Designing a nanobody against an EexN family lipoprotein from Providencia

Target sequence: MSKYFLLVNIIISVITTSGCNDKTSVEWYVNNHDDLVAKYTECLLTDSWHDIACKNVRSAKNHEANELDIQEGLKVAQQELFEIRESLLVSDLNTLSK

Starting nanobody, numbered sequentially along the chain: QVQLQESGGGLVQPGGSLRLSCAASGSIFHFLGMGWYRQTPGNQRELVATILVGGTAIYADSLKGRFTISRENAENTVYLQMNSLKPEDTAIYYCKYSGLSFSGTRQEYWGQGTQVTVSS

Predicted complex (target, then binder):
Amino acid sequence: MSKYFLLVNIIISVITTSGCNDKTSVEWYVNNHDDLVAKYTECLLTDSWHDIACKNVRSAKNHEANELDIQEGLKVAQQELFEIRESLLVSDLNTLSK
Amino acid sequence: QVQLQESGGGLVQPGGSLRLSCAASGSIFHFLGMGWYRQTPGNQRELVATILVGGTAIYADSLKGRFTISRENAENTVYLQMNSLKPEDTAIYYCKYSGLSFSGTRQEYWGQGTQVTVSS
Repeated sequence: MSKYFLLVNIIISVITTSGCNDKTSVEWYVNNHDDLVAKYTECLLTDSWHDIACKNVRSAKNHEANELDIQEGLKVAQQELFEIRESLLVSDLNTLSK
Repeated sequence: QVQLQESGGGLVQPGGSLRLSCAASGSIFHFLGMGWYRQTPGNQRELVATILVGGTAIYADSLKGRFTISRENAENTVYLQMNSLKPEDTAIYYCKYSGLSFSGTRQEYWGQGTQVTVSS
């Protein structure tokens, strides 16, 4: 009886602590839009949508999509992606024209 | 505002190596990426390498394998290790910082540039 009571308490404590402190969780990003926009931008630029943090931030982005700060942040992310892709194109053209 | 401090350029013989350094300071809020571009007279700046938030590096295809970009964790400093240098690598190398401002707008900053000359 007492062994199972202690094991249940340990499991509950670990689960609760992990969920509250995870700065890559969906809940974290929903409540921390600055981190949401930054992480979403990283995931977009790296195309790393298989990573758990990138899956989580995409879920949070979809949940918060009507918020104005999210909409503006996603516009910035697309601008950065466009500029990197254009810079890579210039490098490829310079290499070909050598 | 973000200030960029570049160093490590100079004159080197073909086959030699250089390591460029760029340190960012000031009002760094959300780092997005930091890297190196280069420019020769009469041409547009071209990407050499950039390291993104999260640590992923992107390289121009023609330079992959000779150049390595790295970032010090806890610091806003990036390094470009340039090996097996060729005369074609002669250019002004510019550090670029990309980030979000505190108000959520995109910010980019450029260094003053450092000359790399590969000549015998």

All structures and binding outcomes described here are computed, and none is measured.

1. What happens when the nanobody takes Glu108→Arg in CDR3? The mutation is predicted to be harmless but brings no gain, so it is not kept. Glu108 lies near the like charge of target Glu83, and arginine turns that repulsion into a salt bridge. Nanobody Gly54 and Arg106 also gain contacts, but Ser98 loses its hydrogen bond to target Glu80, so gains and losses may cancel.

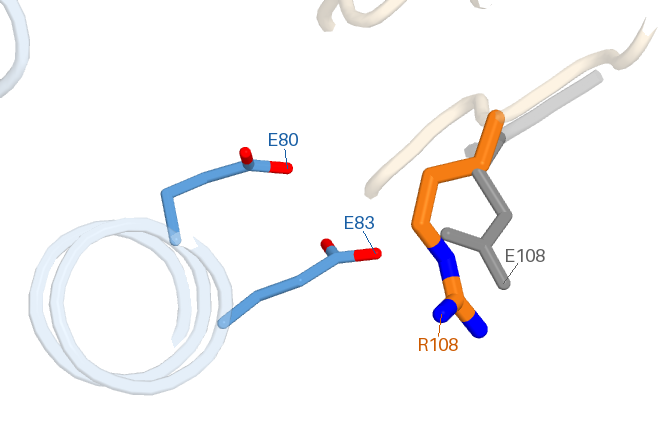
Glu108→Arg beside target Glu80 and Glu83, with the old side chain gray, the new one orange and target residues blue. Throughout, dashed lines are the polar contacts of just the one model drawn; a bond that most other predictions lack is treated as absent in the text.

2. How does Leu52→Pro in CDR2 fare? It comes out behind the starting design in the prediction. Leu52 rests against target Leu45 and Thr46, whereas the proline variant cannot be placed reliably on the target. Proline has less nonpolar reach and restricts the backbone, and either could unsettle the loop.

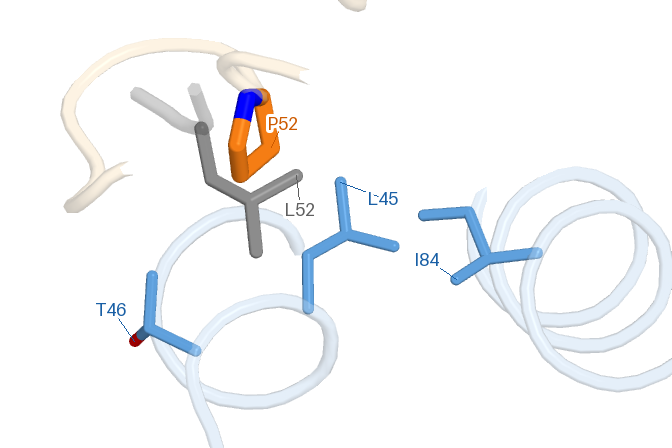
Leu52→Pro with target Leu45, Thr46 and Ile84.

3. What does Gly104→Asp in CDR3 do? It is predicted to be harmful. Gly104 only grazes target Val76, and with aspartate no dependable binding arrangement emerges. A plausible reason is that the mutation brings negative charge toward an already acidic part of the target.

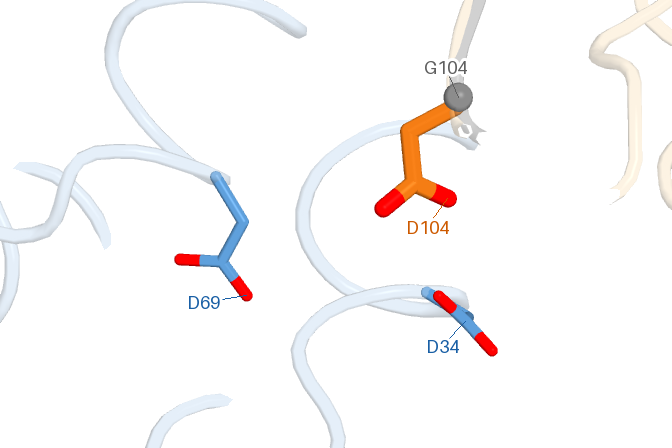
Gly104→Asp, laid onto the earlier design's pose, with target Asp34 and Asp69.

4. What follows from pairing Val53→His with Thr56→Trp in CDR2? The pair falls behind in the prediction and is dropped. Val53 lies against target Glu42, and Thr56 just brushes target Thr46. With both enlarged, the model cannot settle on a complex. Crowding is possible, but neither mutation can be blamed individually.

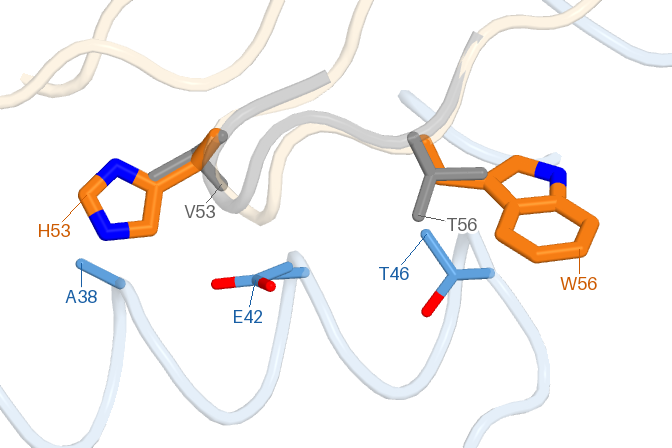
Val53→His and Thr56→Trp, overlaid on the earlier pose, with target Ala38, Glu42 and Thr46.

5. How does His30→Thr in CDR1 compare with the starting design? It comes out far ahead in the prediction and becomes the best design so far. His30 sits against target Ala38, while Thr30 meets target Asp34. Nanobody Leu32 shifts from target Thr41 to Ala38, and nanobody Gln44 and Leu52 gain contacts with target Val90 and Glu42, respectively. The smaller polar side chain may let the whole binding face seat more closely.

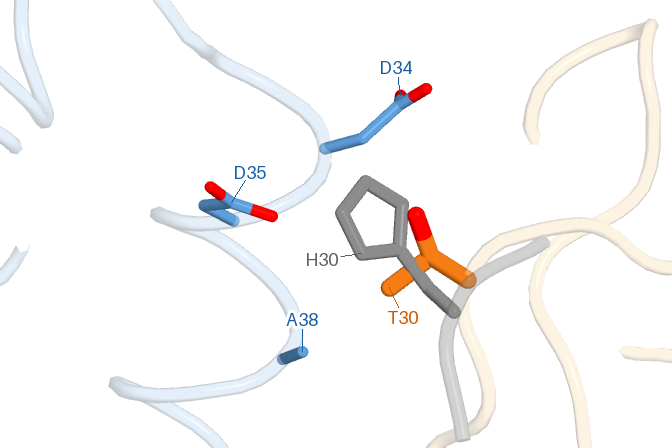
His30→Thr with target Asp34, Asp35 and Ala38.

6. With Thr30 carried forward, what is the effect of Tyr59→Gln in CDR2? It is predicted to be very harmful. Tyr59 makes only glancing contact with target Leu88, yet the variant has no reliable placement. So slight a contact does not explain the result. The ring may instead support the nanobody's own structure.

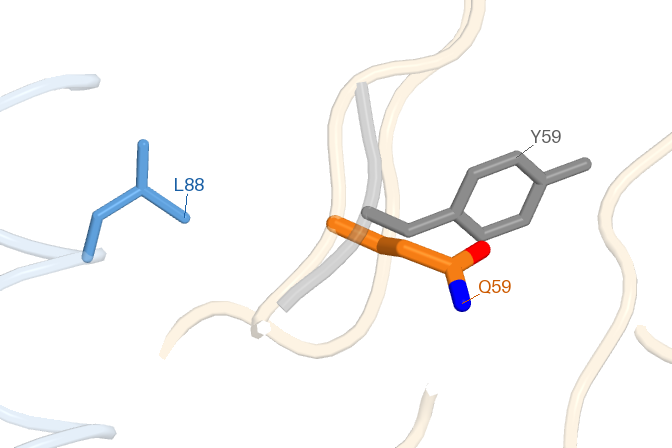
Tyr59→Gln with target Leu88.

7. What about Tyr59→Ile at the same position? This variant lands far behind the best design so far in the prediction. Its placement is uncertain, so nothing can be said about what replaces tyrosine's faint contact with target Leu88. Nonpolar character alone seems insufficient here, perhaps because a branched side chain cannot fill the space of a flat ring.

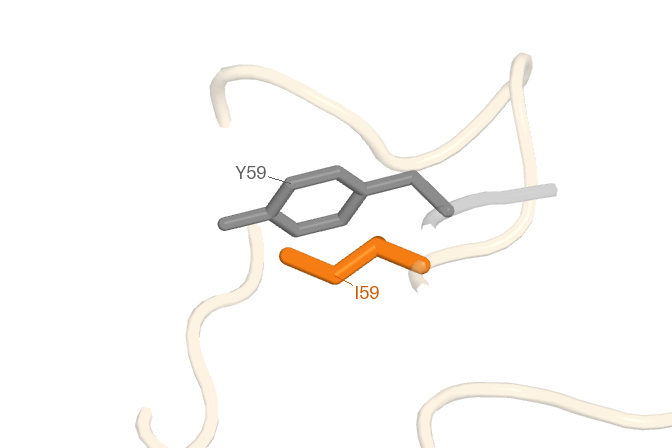
Tyr59→Ile, with no target residue close enough to be drawn.

8. Where does Ile58→Ser in CDR2 leave the design? It ends up far behind in the prediction. Ile58 nestles against target Leu45 and Leu88, and the serine variant yields no trustworthy complex. A short polar side chain probably cannot cover this hydrophobic patch.

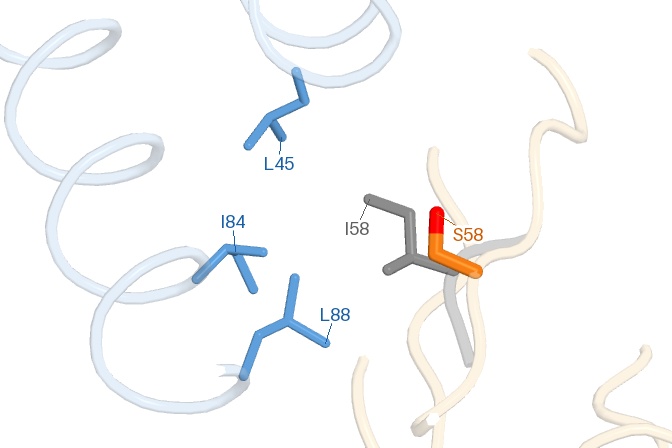
Ile58→Ser, laid onto the earlier pose, with target Leu45, Ile84 and Leu88.

9. What comes of combining Leu32→Trp in CDR1 with Val53→Arg in CDR2? The combination is predicted to be strongly harmful. Leu32 touches target Ala38 and Glu80, while Val53 touches target Ala38, Lys39 and Glu42. The variant has no well-defined bound position. Two larger side chains may overfill the space around target Ala38, though their effects cannot be separated.

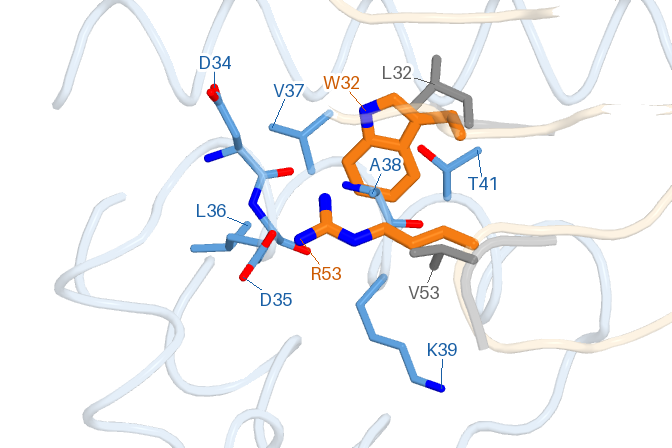
Leu32→Trp and Val53→Arg, overlaid on the earlier pose, with target Asp34 through Lys39 and Thr41.

10. How does the design respond to Ile58→Arg in CDR2? The prediction puts it far behind. Isoleucine's fit against target Leu45 and Leu88 gives way to an uncertain complex. Arginine has ample length but carries a charge toward nonpolar side chains. Together with the serine variant, this suggests that position 58 needs a hydrophobic residue.

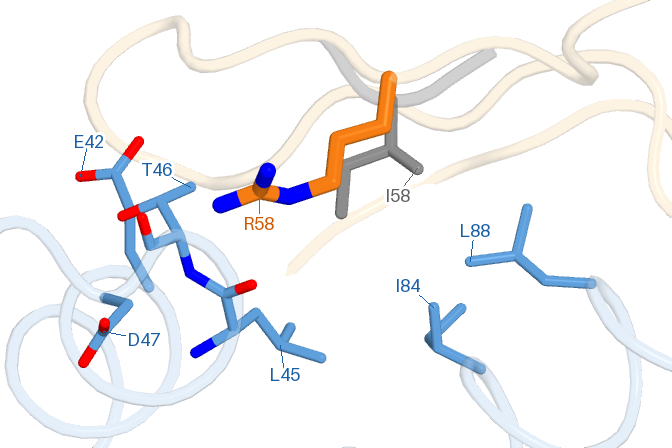
Ile58→Arg, laid onto the earlier pose, with target residues including Leu45, Ile84 and Leu88.

11. What does Val53→Trp in CDR2 do on its own? It is predicted to be severely harmful. Valine fits against target Ala38, Lys39 and Glu42, but with tryptophan the model finds no convincing way to bind. The broad, rigid double ring may be the wrong shape for this spot.

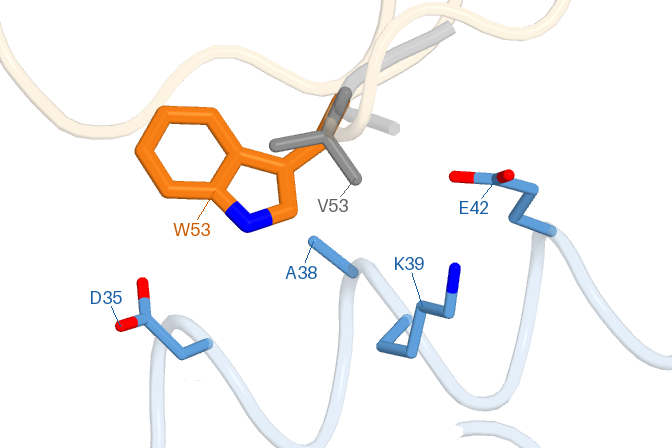
Val53→Trp with target Asp35, Ala38, Lys39 and Glu42.

12. What happens with Val53→Tyr in CDR2 and Gly104→Arg in CDR3 together? The pair is predicted to be helpful, and both join Thr30 in the best design so far. Tyr53 keeps valine's contacts with target Ala38 and Lys39, gives up Glu42, and reaches Asp35 with a hydrogen bond. Where Gly104 only skims target Glu72 and Val76, Arg104 lies along Asp69 and Glu72 and forms salt bridges with Asp34 and Asp69. A hydroxyl donor and a positive charge both suit this acidic surface, and the credit cannot be assigned to either alone.

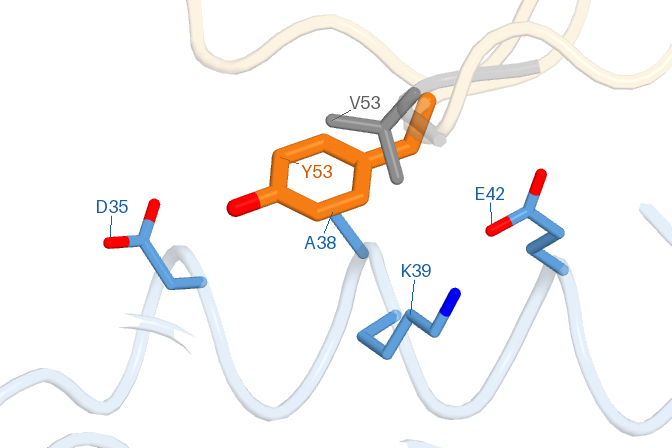
Val53→Tyr with target Asp35, Ala38, Lys39 and Glu42.

13. How do Thr30→Ser in CDR1 and Tyr53→Pro in CDR2 fare? They come out behind in the prediction. In the best design so far, Thr30 both touches and hydrogen-bonds to target Asp34, which serine hardly reaches. Proline loses tyrosine's hold on target Asp35, Ala38 and Lys39 and merely grazes Glu42. Nanobody Phe29 picks up a contact with target Asp34, apparently too little to compensate. Either mutation, or both, could be responsible.

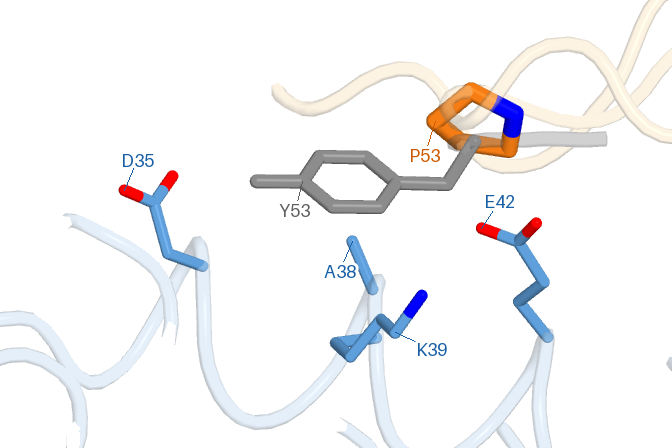
Tyr53→Pro with target Asp35, Ala38, Lys39 and Glu42.

14. What is the result of Leu32→Lys in CDR1? It is predicted to be very harmful. Leu32 rests on target Ala38, and the lysine variant cannot be positioned with confidence. Although the target has many acidic residues, the partner here is a methyl group, and burying a charge against it is probably costly.

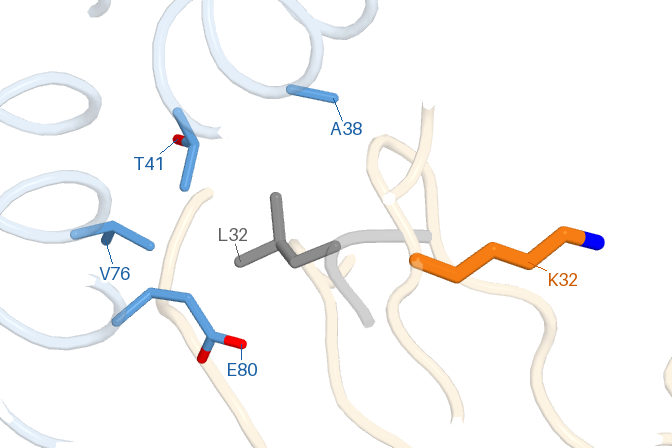
Leu32→Lys, overlaid on the earlier pose, with target Ala38, Thr41, Val76 and Glu80.

15. Where does Arg106→Val in CDR3 stand against the best design so far? It comes out far behind in the prediction. Arg106 stretches across target Val76, Gln79, Glu80 and Glu83 and forms a salt bridge with Glu80, while valine retains only the Val76 contact. Nanobody Tyr37 also loses its hydrogen bond to target Ser87, Arg104 leaves target Glu72, and Glu108 now lies near the like charge of target Glu80. Both the length and the charge of arginine appear to matter.

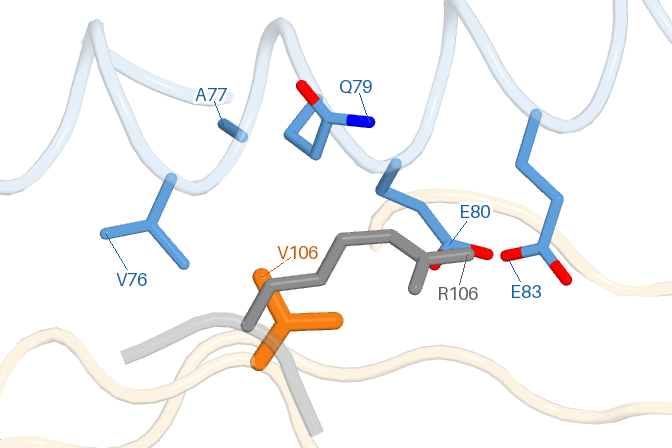
Arg106→Val with target Val76, Ala77, Gln79, Glu80 and Glu83.

16. What does Leu100→Met in CDR3 do? It comes out ahead in the prediction and is carried into the best design so far. Both side chains lie against target Val37 and Val76. Elsewhere, nanobody Arg104 loses its close packing with target Asp69 but keeps the salt bridge. These contacts do not explain the gain, though flexible methionine may fit the two valines more comfortably.

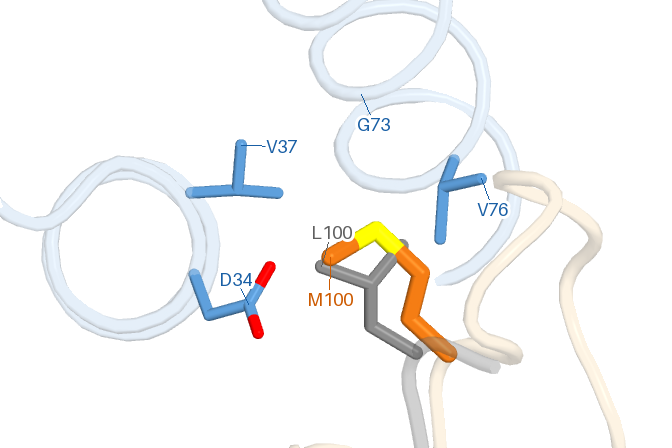
Leu100→Met with target Asp34, Val37, Gly73 and Val76.

17. What follows when Tyr53→Arg in CDR2 accompanies Ser98→Phe in CDR3? Together they are predicted to be strongly harmful. Arg53 replaces the hydrogen bond to target Asp35 with a salt bridge and still touches Ala38, but loses Lys39. Phe98 sets a nonpolar ring against target Glu80, where serine offers a hydrogen bond. Nanobody Tyr37 also parts from target Ser87, and Thr56 loses its backbone hydrogen bond to target Glu42. These losses seem to outweigh the salt bridge, but they cannot be traced to one mutation.

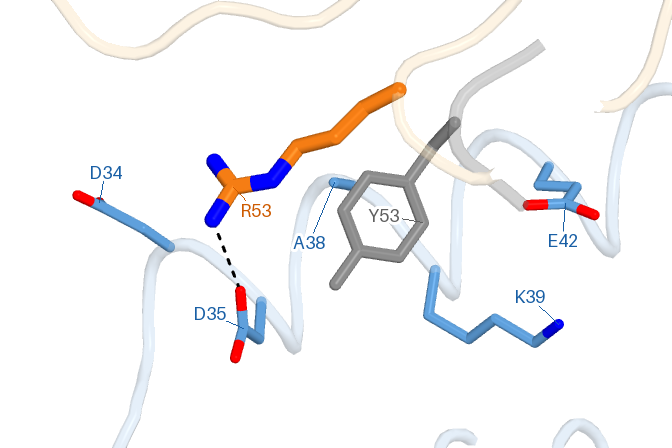
Tyr53→Arg with target Asp34, Asp35, Ala38, Lys39 and Glu42.

18. How does Thr56→Ser in CDR2 compare? It comes out about level in the prediction, and threonine stays. Serine preserves both the backbone and side-chain hydrogen bonds to target Glu42, and leans on that residue instead of target Thr46. Nanobody Gly55 gains a backbone hydrogen bond to target Glu42 and Ile58 meets target Leu45, while Thr30 loses its hydrogen bond to target Asp34. The hydroxyl at position 56 seems more important than the methyl group.

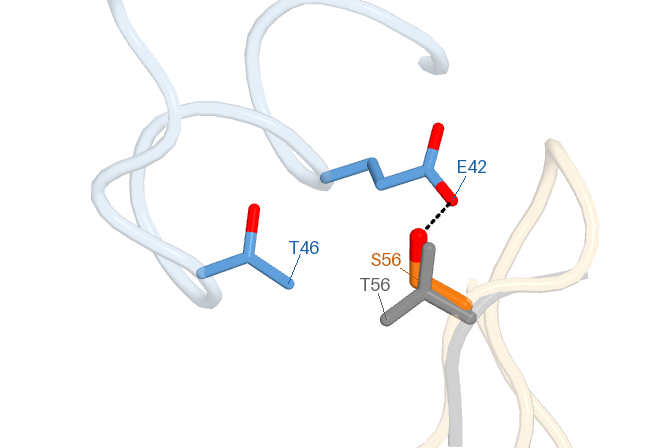
Thr56→Ser with target Glu42 and Thr46.

19. What is the effect of Tyr59→Phe in CDR2? It is predicted to be harmless, with no clear advantage, so tyrosine remains. Either ring only brushes target Leu88, and nanobody Ile58 adds a contact with target Leu45. Set beside the glutamine and isoleucine variants, this suggests that the aromatic ring matters and its hydroxyl is dispensable.

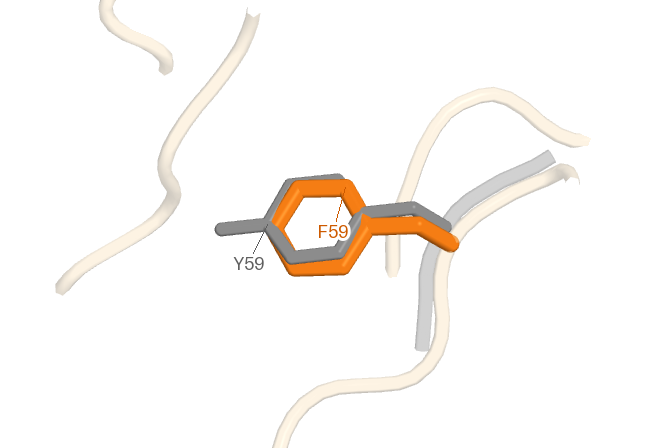
Tyr59→Phe, with no target residue near enough to be shown.

The best design overall is variant 16, which carries His30→Thr, Val53→Tyr, Leu100→Met and Gly104→Arg. It comes out far ahead of the starting nanobody in the prediction, and its interface is modelled with confidence.

Final sequence: QVQLQESGGGLVQPGGSLRLSCAASGSIFTFLGMGWYRQTPGNQRELVATILYGGTAIYADSLKGRFTISRENAENTVYLQMNSLKPEDTAIYYCKYSGMSFSRTRQEYWGQGTQVTVSS

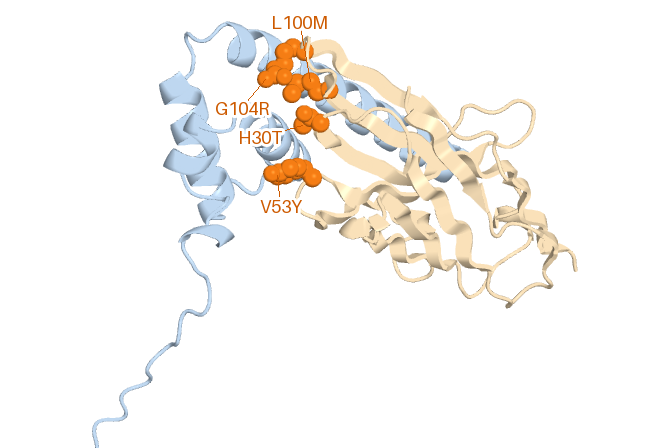
The whole final complex, with the target pale blue, the nanobody pale orange and the side chains that differ from the start as orange spheres.

For this target, the predictions favor positive charges and hydrogen-bond donors placed where they reach acidic side chains. In CDR3, that means Arg106 across target Glu80 and Arg104 between target Asp34 and Asp69. Small hydroxyl-bearing residues suit nanobody positions 30, 56 and 98, facing target Asp34, Glu42 and Glu80, respectively. Nanobody Tyr53 reaches target Asp35, although its predicted benefit is seen only together with Arg104.

Between these polar contacts, the predictions favor medium-sized hydrophobic side chains: Leu32 on target Ala38, Leu52 on target Leu45, Ile58 on target Leu88, and Met100 on target Val37 and Val76. Nanobody position 59 appears to need an aromatic ring despite scarcely meeting the target. Framework residues Tyr37, Gln44, Glu46, Leu47 and Ser62 extend the modelled interface along target Ser87 to Thr95, but no variant tests their preferences.

The predictions argue against positive charge at nanobody positions 32 and 58, serine at 58, aspartate at 104, proline at 52, tryptophan at 53 and a short nonpolar residue at 106. They also give no automatic reward for an extra salt bridge, as Arg108 shows. A new charge seems to be favored where it finds an acidic partner and leaves the neighboring packing and hydrogen bonds largely intact.